The surface this binder covers lies on an ASCH domain-containing protein from Cyanophyceae. It is made mostly of loops and short stretches of strand, with aromatic and aliphatic side chains lying among several glutamates. The binder, a helical miniprotein of 89 residues, starts with its first two helices laid across it.

The target's sequence is MVASNFKKQFAPLIESGQKQQTIRAPRKNRHAIAGETIQIYTGMRTKACTKLIAPDPLCVASLKIKIDGSEVSIEGVFLNELERQRLAIADGFDSYDKLASFFEPRMPFEGVLIAWGEWGPYWTAF

The starting binder is VSEDEIFRALIPSFIAIMLRRLAKVKKRAEKSKKSEEARKEYEELYNRFKRFIRFARGISDPRRAFEYMSGNFESFLSEVERIGEILSD

Structure prediction before any mutation:
Amino acid sequence: MVASNFKKQFAPLIESGQKQQTIRAPRKNRHAIAGETIQIYTGMRTKACTKLIAPDPLCVASLKIKIDGSEVSIEGVFLNELERQRLAIADGFDSYDKLASFFEPRMPFEGVLIAWGEWGPYWTAF
Amino acid sequence: VSEDEIFRALIPSFIAIMLRRLAKVKKRAEKSKKSEEARKEYEELYNRFKRFIRFARGISDPRRAFEYMSGNFESFLSEVERIGEILSD
């Protein structure tokens, strides 16, 4: 069981089901893998802590992702322009340019795409 | 956890494996002496992967979608392995 904290700007998108994924840097205590439940919060470790989805959803995917400028790969497979746009929208951004700007200070970025819900964002990107 | 939820959770495992195999073919295509032919082979495999996923997405019953994915999975991997071997030469 793995807890994930989200910025308040994403909370409405997560609650509505529009955002069913997150992109995270690697960490010492591993991220959720497929088949595990995910606890999803905003304001973790504060008085404003709020669970965004109940019951805890099932993780359906946990995939390696790399982001560097206009290059995005999932498990080593590069996405074309349309697929990058679809990924960005699924992650809660208006466009790939907005997602790329968000990650720019950490590029080249290597991490994990974690998804919940029926069709996961990588499923719809293709 | 319902049976439908289980079938929905199993499909991404097939997709992850397919992606990893496609990545291997792409690396071999990039190193091939016949780079245009190799790139076309990879693009064809990638388009087949996308058609496979899109067809499965159109199946509303999670159990039947899983059965479609699992039934076609070996055929796709065999083709990826065949092309990967050709590109190694």

Every structure and every change in binding we discuss comes from a computer prediction, with nothing measured at the bench. Each candidate is built on the incumbent, the best design so far, and compared with it. Mutations are always in the binder.

We begin in the first helix with L19→F, where the leucine rests against the target's V77 and F126. The mutation is predicted to weaken binding sharply, and the binder can no longer be placed with confidence. A rigid aromatic ring is probably too bulky for the space that leucine fills.

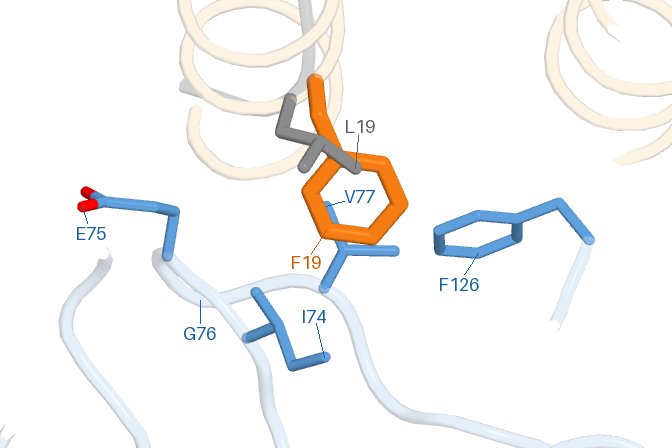
L19→F overlaid on the incumbent's pose, with the old side chain gray, the new one orange, and target residues including V77 and F126 blue. Throughout, dashed lines are the polar contacts of just the one model drawn; the text follows the consensus of the predictions, so the two can differ.

Earlier in that helix comes P12→M. The proline touches the target's V60. This candidate is predicted to strengthen binding greatly and becomes the incumbent. Methionine keeps V60 and reaches the target's A61 and W123, while the binder's V1 and E5 settle against target L58. A long, flexible side chain likely fills this hydrophobic patch better, and removing proline may also steady the helix.

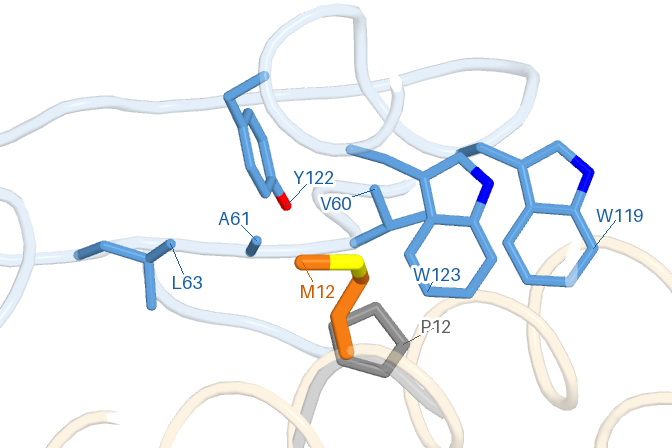
P12→M beside the target's V60, A61 and W123.

The next candidate combines M12→L, A23→V and R57→K. On the target, M12 touches V60, A61 and W123, A23 lies against G76, and R57 contacts W123 and T124, hydrogen bonding to the W123 backbone. Together they are predicted to weaken binding severely, and no reliable binding mode emerges. Branching could crowd either hydrophobic site, or lysine could miss the hydrogen bond, but we cannot separate the causes.

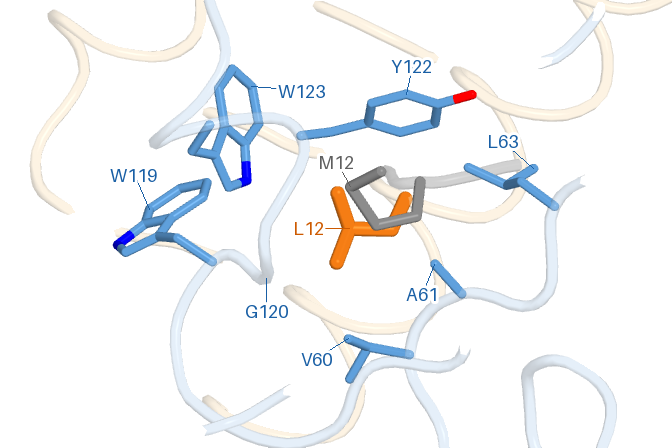
M12→L among the target's V60, A61, Y122 and W123.

Now consider A16→D, at an alanine that only grazes the target's L63. Binding is predicted to weaken greatly, and the binder's placement becomes uncertain. Aspartate would plausibly put a poorly solvated charge beside a leucine and near the target's acidic E75.

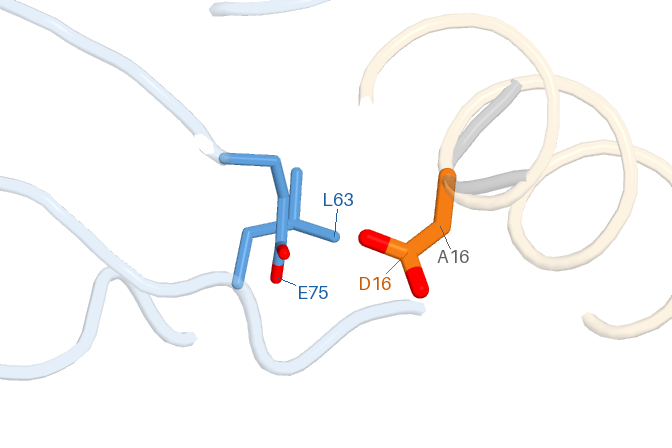
A16→D overlaid on the incumbent's pose, near the target's L63 and E75.

In the second helix, R57→A removes the side chain that meets the target's T124 and bonds to the backbone of W123. It is predicted to weaken binding by a wide margin. Alanine still touches W123, but the hydrogen bond and the T124 contact disappear, suggesting that arginine's reach and polar tip both matter.

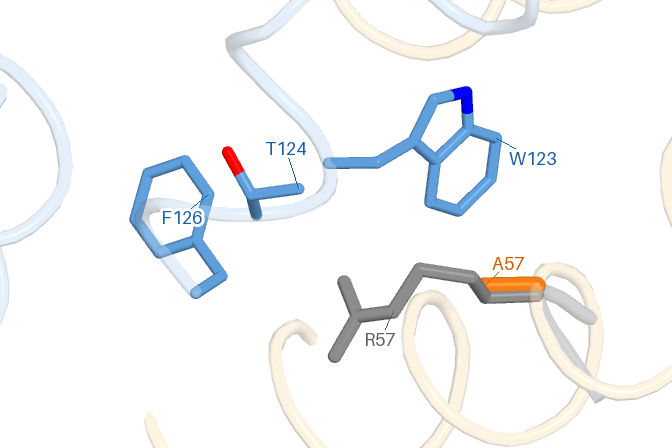
R57→A with the target's W123, T124 and F126.

In the same helix we have Y46→I. The tyrosine lies against the target's V77, E83 and F126 and hydrogen bonds to E83. The change is predicted to weaken binding. Isoleucine merely brushes V77, apparently too short to span the site, and it has no hydroxyl to offer E83.

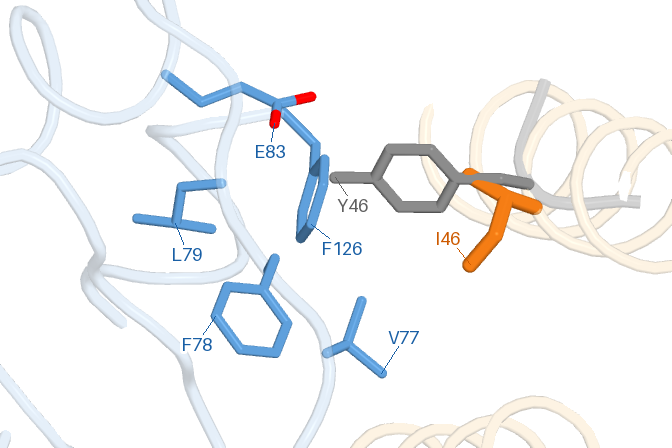
Y46→I with the target's V77, E83 and F126.

Y46→Q puts a polar side chain in place of that same ring and hydroxyl. This time binding is predicted to weaken a great deal. Glutamine only skims the target's V77 and F78 and makes no bond to E83. Polarity alone seems a poor substitute for a ring that covers hydrophobic surface while positioning a donor.

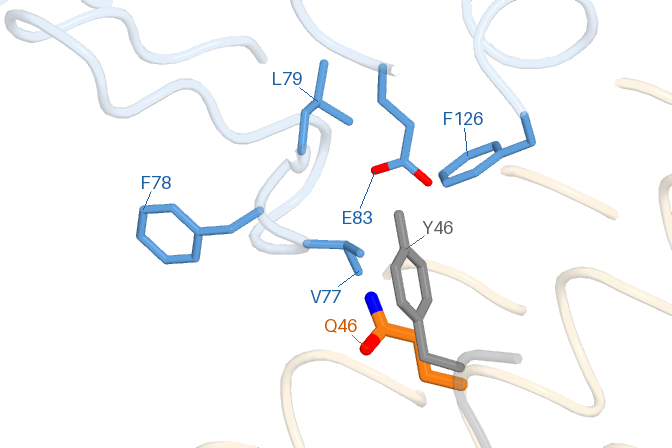
Y46→Q with the target's V77, F78 and E83.

Next come R8→M, D61→S and M69→I together. R8 touches the target's V60 and E118, while the other two have no lasting contact. The trio is predicted to strengthen binding, and we carry all three forward. M8 lies against V60 and W119, and the binder's D4 and E5 now meet target E118 and G117. Methionine may suit these hydrophobic neighbors better than arginine, although S61 and I69, still away from the target, could contribute indirectly.

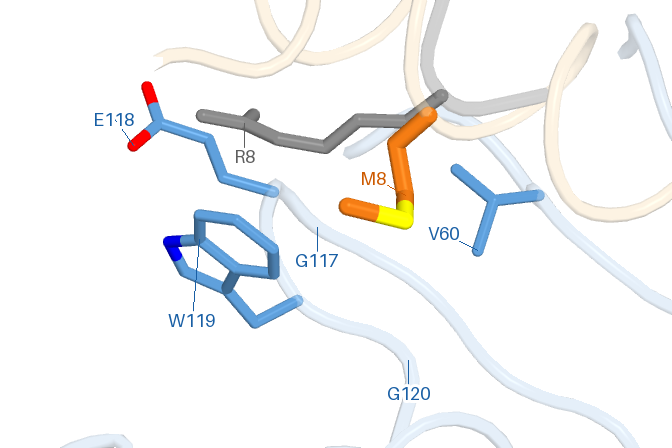
R8→M with the target's V60, E118 and W119.

We return to R57→A in this new background, where the arginine's steady contact is its hydrogen bond to the target's W123 backbone. Once more the mutation is predicted to weaken binding heavily, now leaving no dependable pose. That supports reading the bond as an anchor.

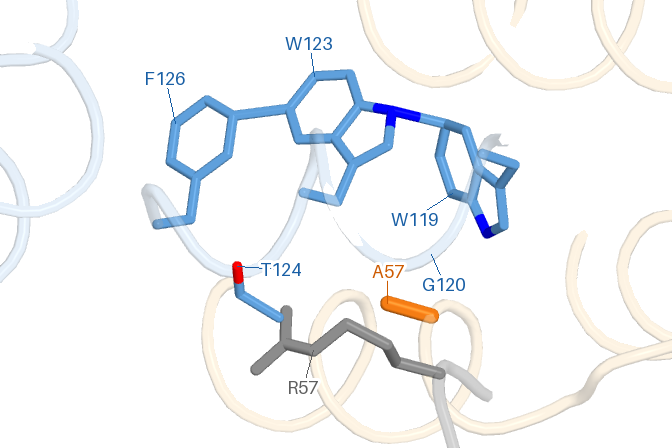
R57→A near the target's W119, W123 and T124.

Another candidate brings L19→I, R54→K and P62→W. L19 touches the target's E75, V77 and F126. R54 bonds to the F126 backbone, close to the like-charged target R86, and P62 has no regular partner. The combination is predicted to weaken binding drastically, with the arrangement of the complex left in doubt. Position 19 may be sensitive to shape, as phenylalanine suggested, but either companion could be responsible.

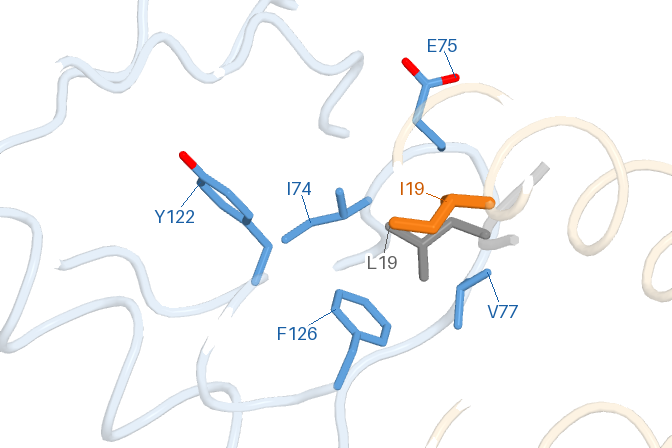
L19→I with the target's E75, V77 and F126.

Then we have E5→Q, K50→R and I59→K. E5 touches the target's L58 and G117 and bonds to the L58 backbone. K50 forms a salt bridge with target E83 and touches F126, while I59 has no steady contact. The set is predicted to strengthen binding, giving a new incumbent. Q5 keeps its bond and adds E118, R50 keeps the salt bridge, and K59 just reaches target W119. A more positive binder may suit this glutamate-bearing surface, though no one mutation can take the credit.

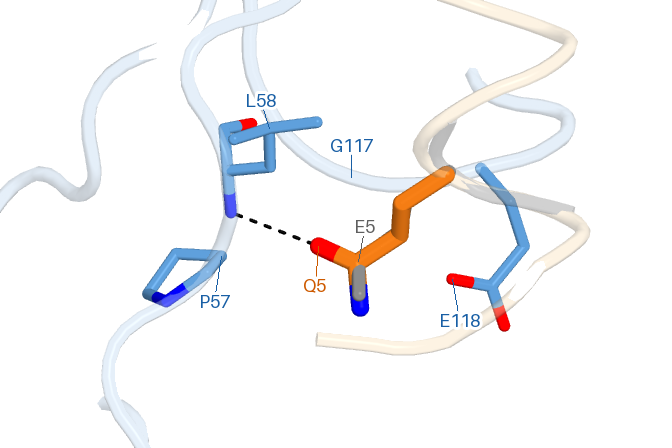
E5→Q with the target's L58, G117 and E118.

R57→F exchanges the arginine, with its W123 backbone bond and contacts to W123 and T124, for an aromatic ring. It is predicted to weaken binding. Phenylalanine meets the target's W119 and T124 but cannot donate the hydrogen bond, and the binder's I11 and A56 lose W123. Bulk apparently makes up for only part of what arginine provides.

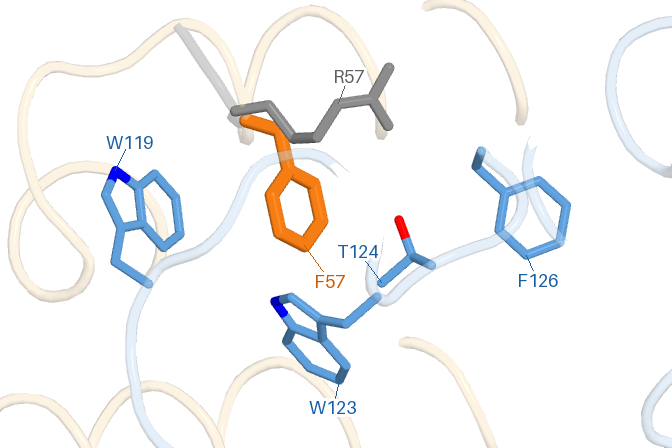
R57→F with the target's W119, W123 and T124.

Now take I6→M, R20→S and R54→Y. I6 grazes the target's L58, R20 forms a salt bridge with E75, and R54 sits near R86. The prediction is for much weaker binding. M6 remains peripheral, S20 scarcely reaches E75, and Y54 finds no stable partner. The lost salt bridge is a reasonable suspect, although it is not tested alone.

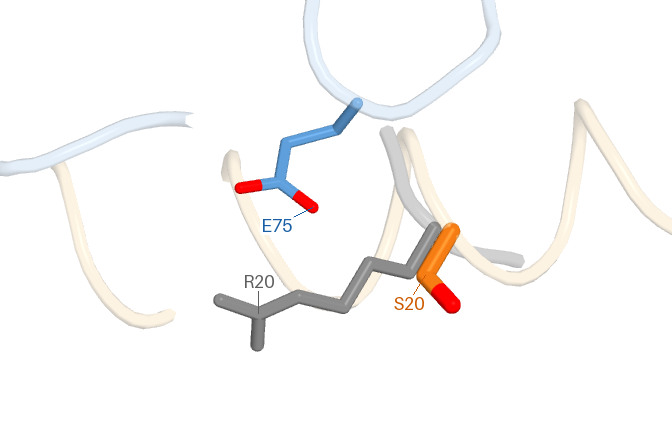
R20→S beside the target's E75.

The following candidate has D4→Y, M12→I and R50→Y. D4 sits against the target's like-charged E118, M12 touches V60, A61, Y122 and W123, and R50 pairs with E83. These mutations are predicted to weaken binding greatly, and no trustworthy complex is found. Shortening residue 12 and giving up the salt bridge could each be costly, but their effects are entangled with that of Y4.

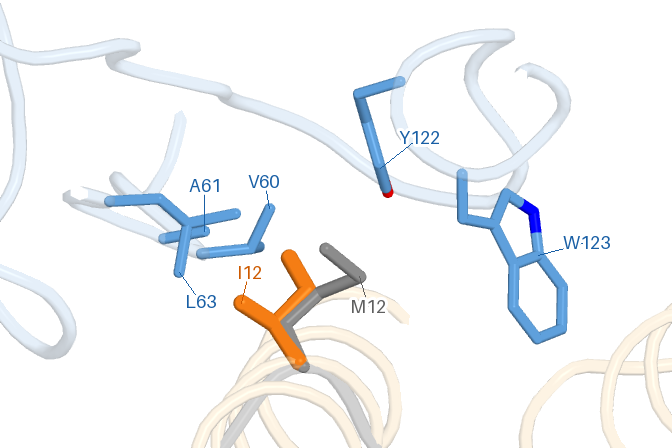
M12→I overlaid on the incumbent's pose, among the target's V60, A61, Y122 and W123.

S61→A alters a binder loop residue that lightly contacts the target's W119. It is predicted to weaken binding. Alanine loses that touch, and contacts shift elsewhere in both directions. They do not clearly explain the result, though serine's hydroxyl may help shape the loop.

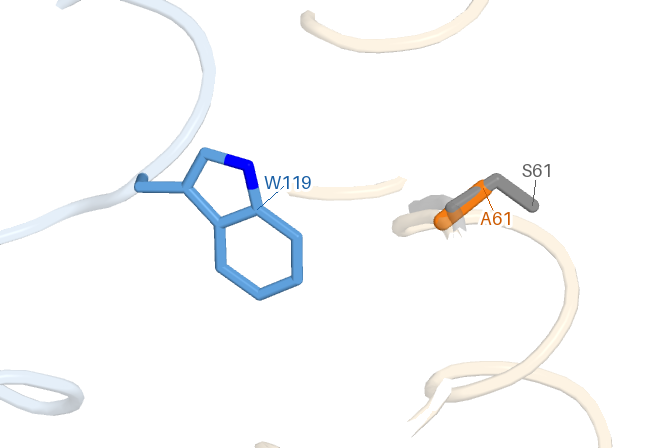
S61→A near the target's W119.

Back in the first helix, I11→L rearranges the branching of a side chain that rests on the target's W123. Predicted binding weakens. Leucine still meets W123, but the binder's M12 loses Y122 and Q5 loses E118, with a few gains farther away. Perhaps the different shape nudges the helix out of place.

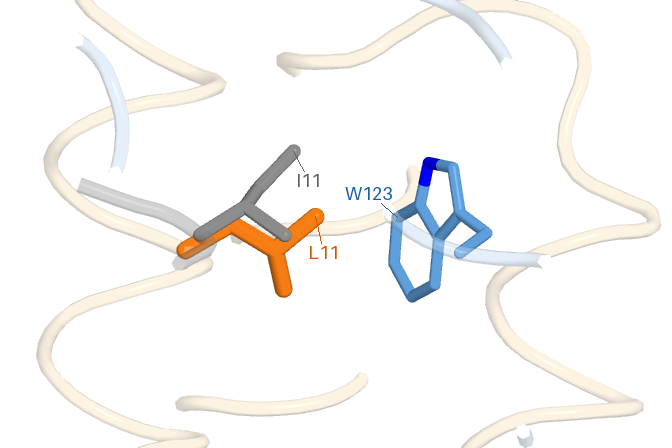
I11→L against the target's W123.

Q5→E restores the original glutamate where glutamine bonds to the target's L58 backbone and touches G117 and E118. It is predicted to leave binding essentially unchanged, so the incumbent stays. Glutamate makes the same contacts, which suggests that charge matters little here and that the earlier gain owes more to R50 or K59.

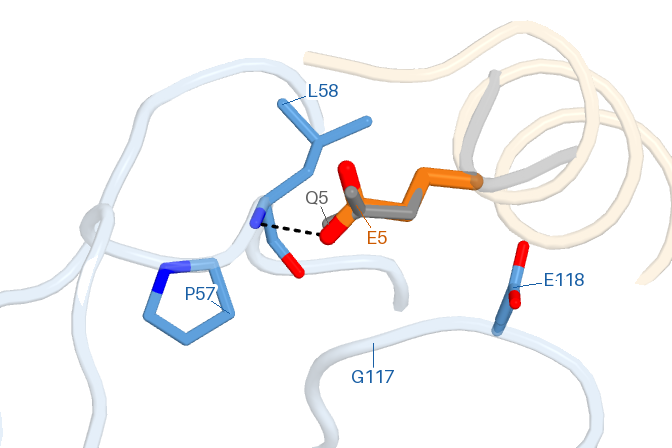
Q5→E with the target's L58, G117 and E118.

The best design overall therefore carries E5→Q, R8→M, P12→M, K50→R, I59→K, D61→S and M69→I. It has a confidently modelled interface and is predicted to bind far more strongly than the starting design.

Its sequence is VSEDQIFMALIMSFIAIMLRRLAKVKKRAEKSKKSEEARKEYEELYNRFRRFIRFARGKSSPRRAFEYISGNFESFLSEVERIGEILSD

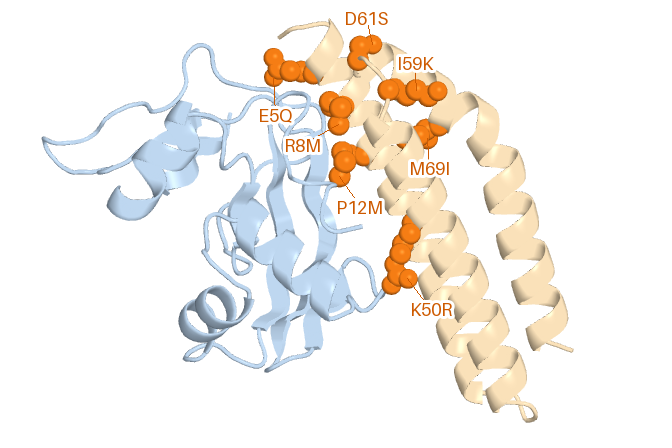
The final complex, with the target pale blue, the binder pale orange, and side chains that differ from the start as orange spheres.

So what does this target want? The predictions favor flexible hydrophobic side chains over its V60, A61, W119, Y122 and W123 patch. Methionine at binder position 12 has the clearest support, with methionine at 8 and isoleucine at 11 alongside. Against the target's V77 and F126, they favor leucine at 19.

Around that core, they favor polar groups with reach: arginine at 57 for the target's W123 backbone and tyrosine at 46 for E83. Positive residues at 20 and 50, facing target E75 and E83, look worth keeping, though that evidence comes from combined mutations. Serine is preferred to alanine at 61, while position 5 accepts glutamine or glutamate. The predictions discourage proline at 12, an acid at 16, an aromatic ring at 19, and replacements at 46 or 57 that give up their hydrogen bonds.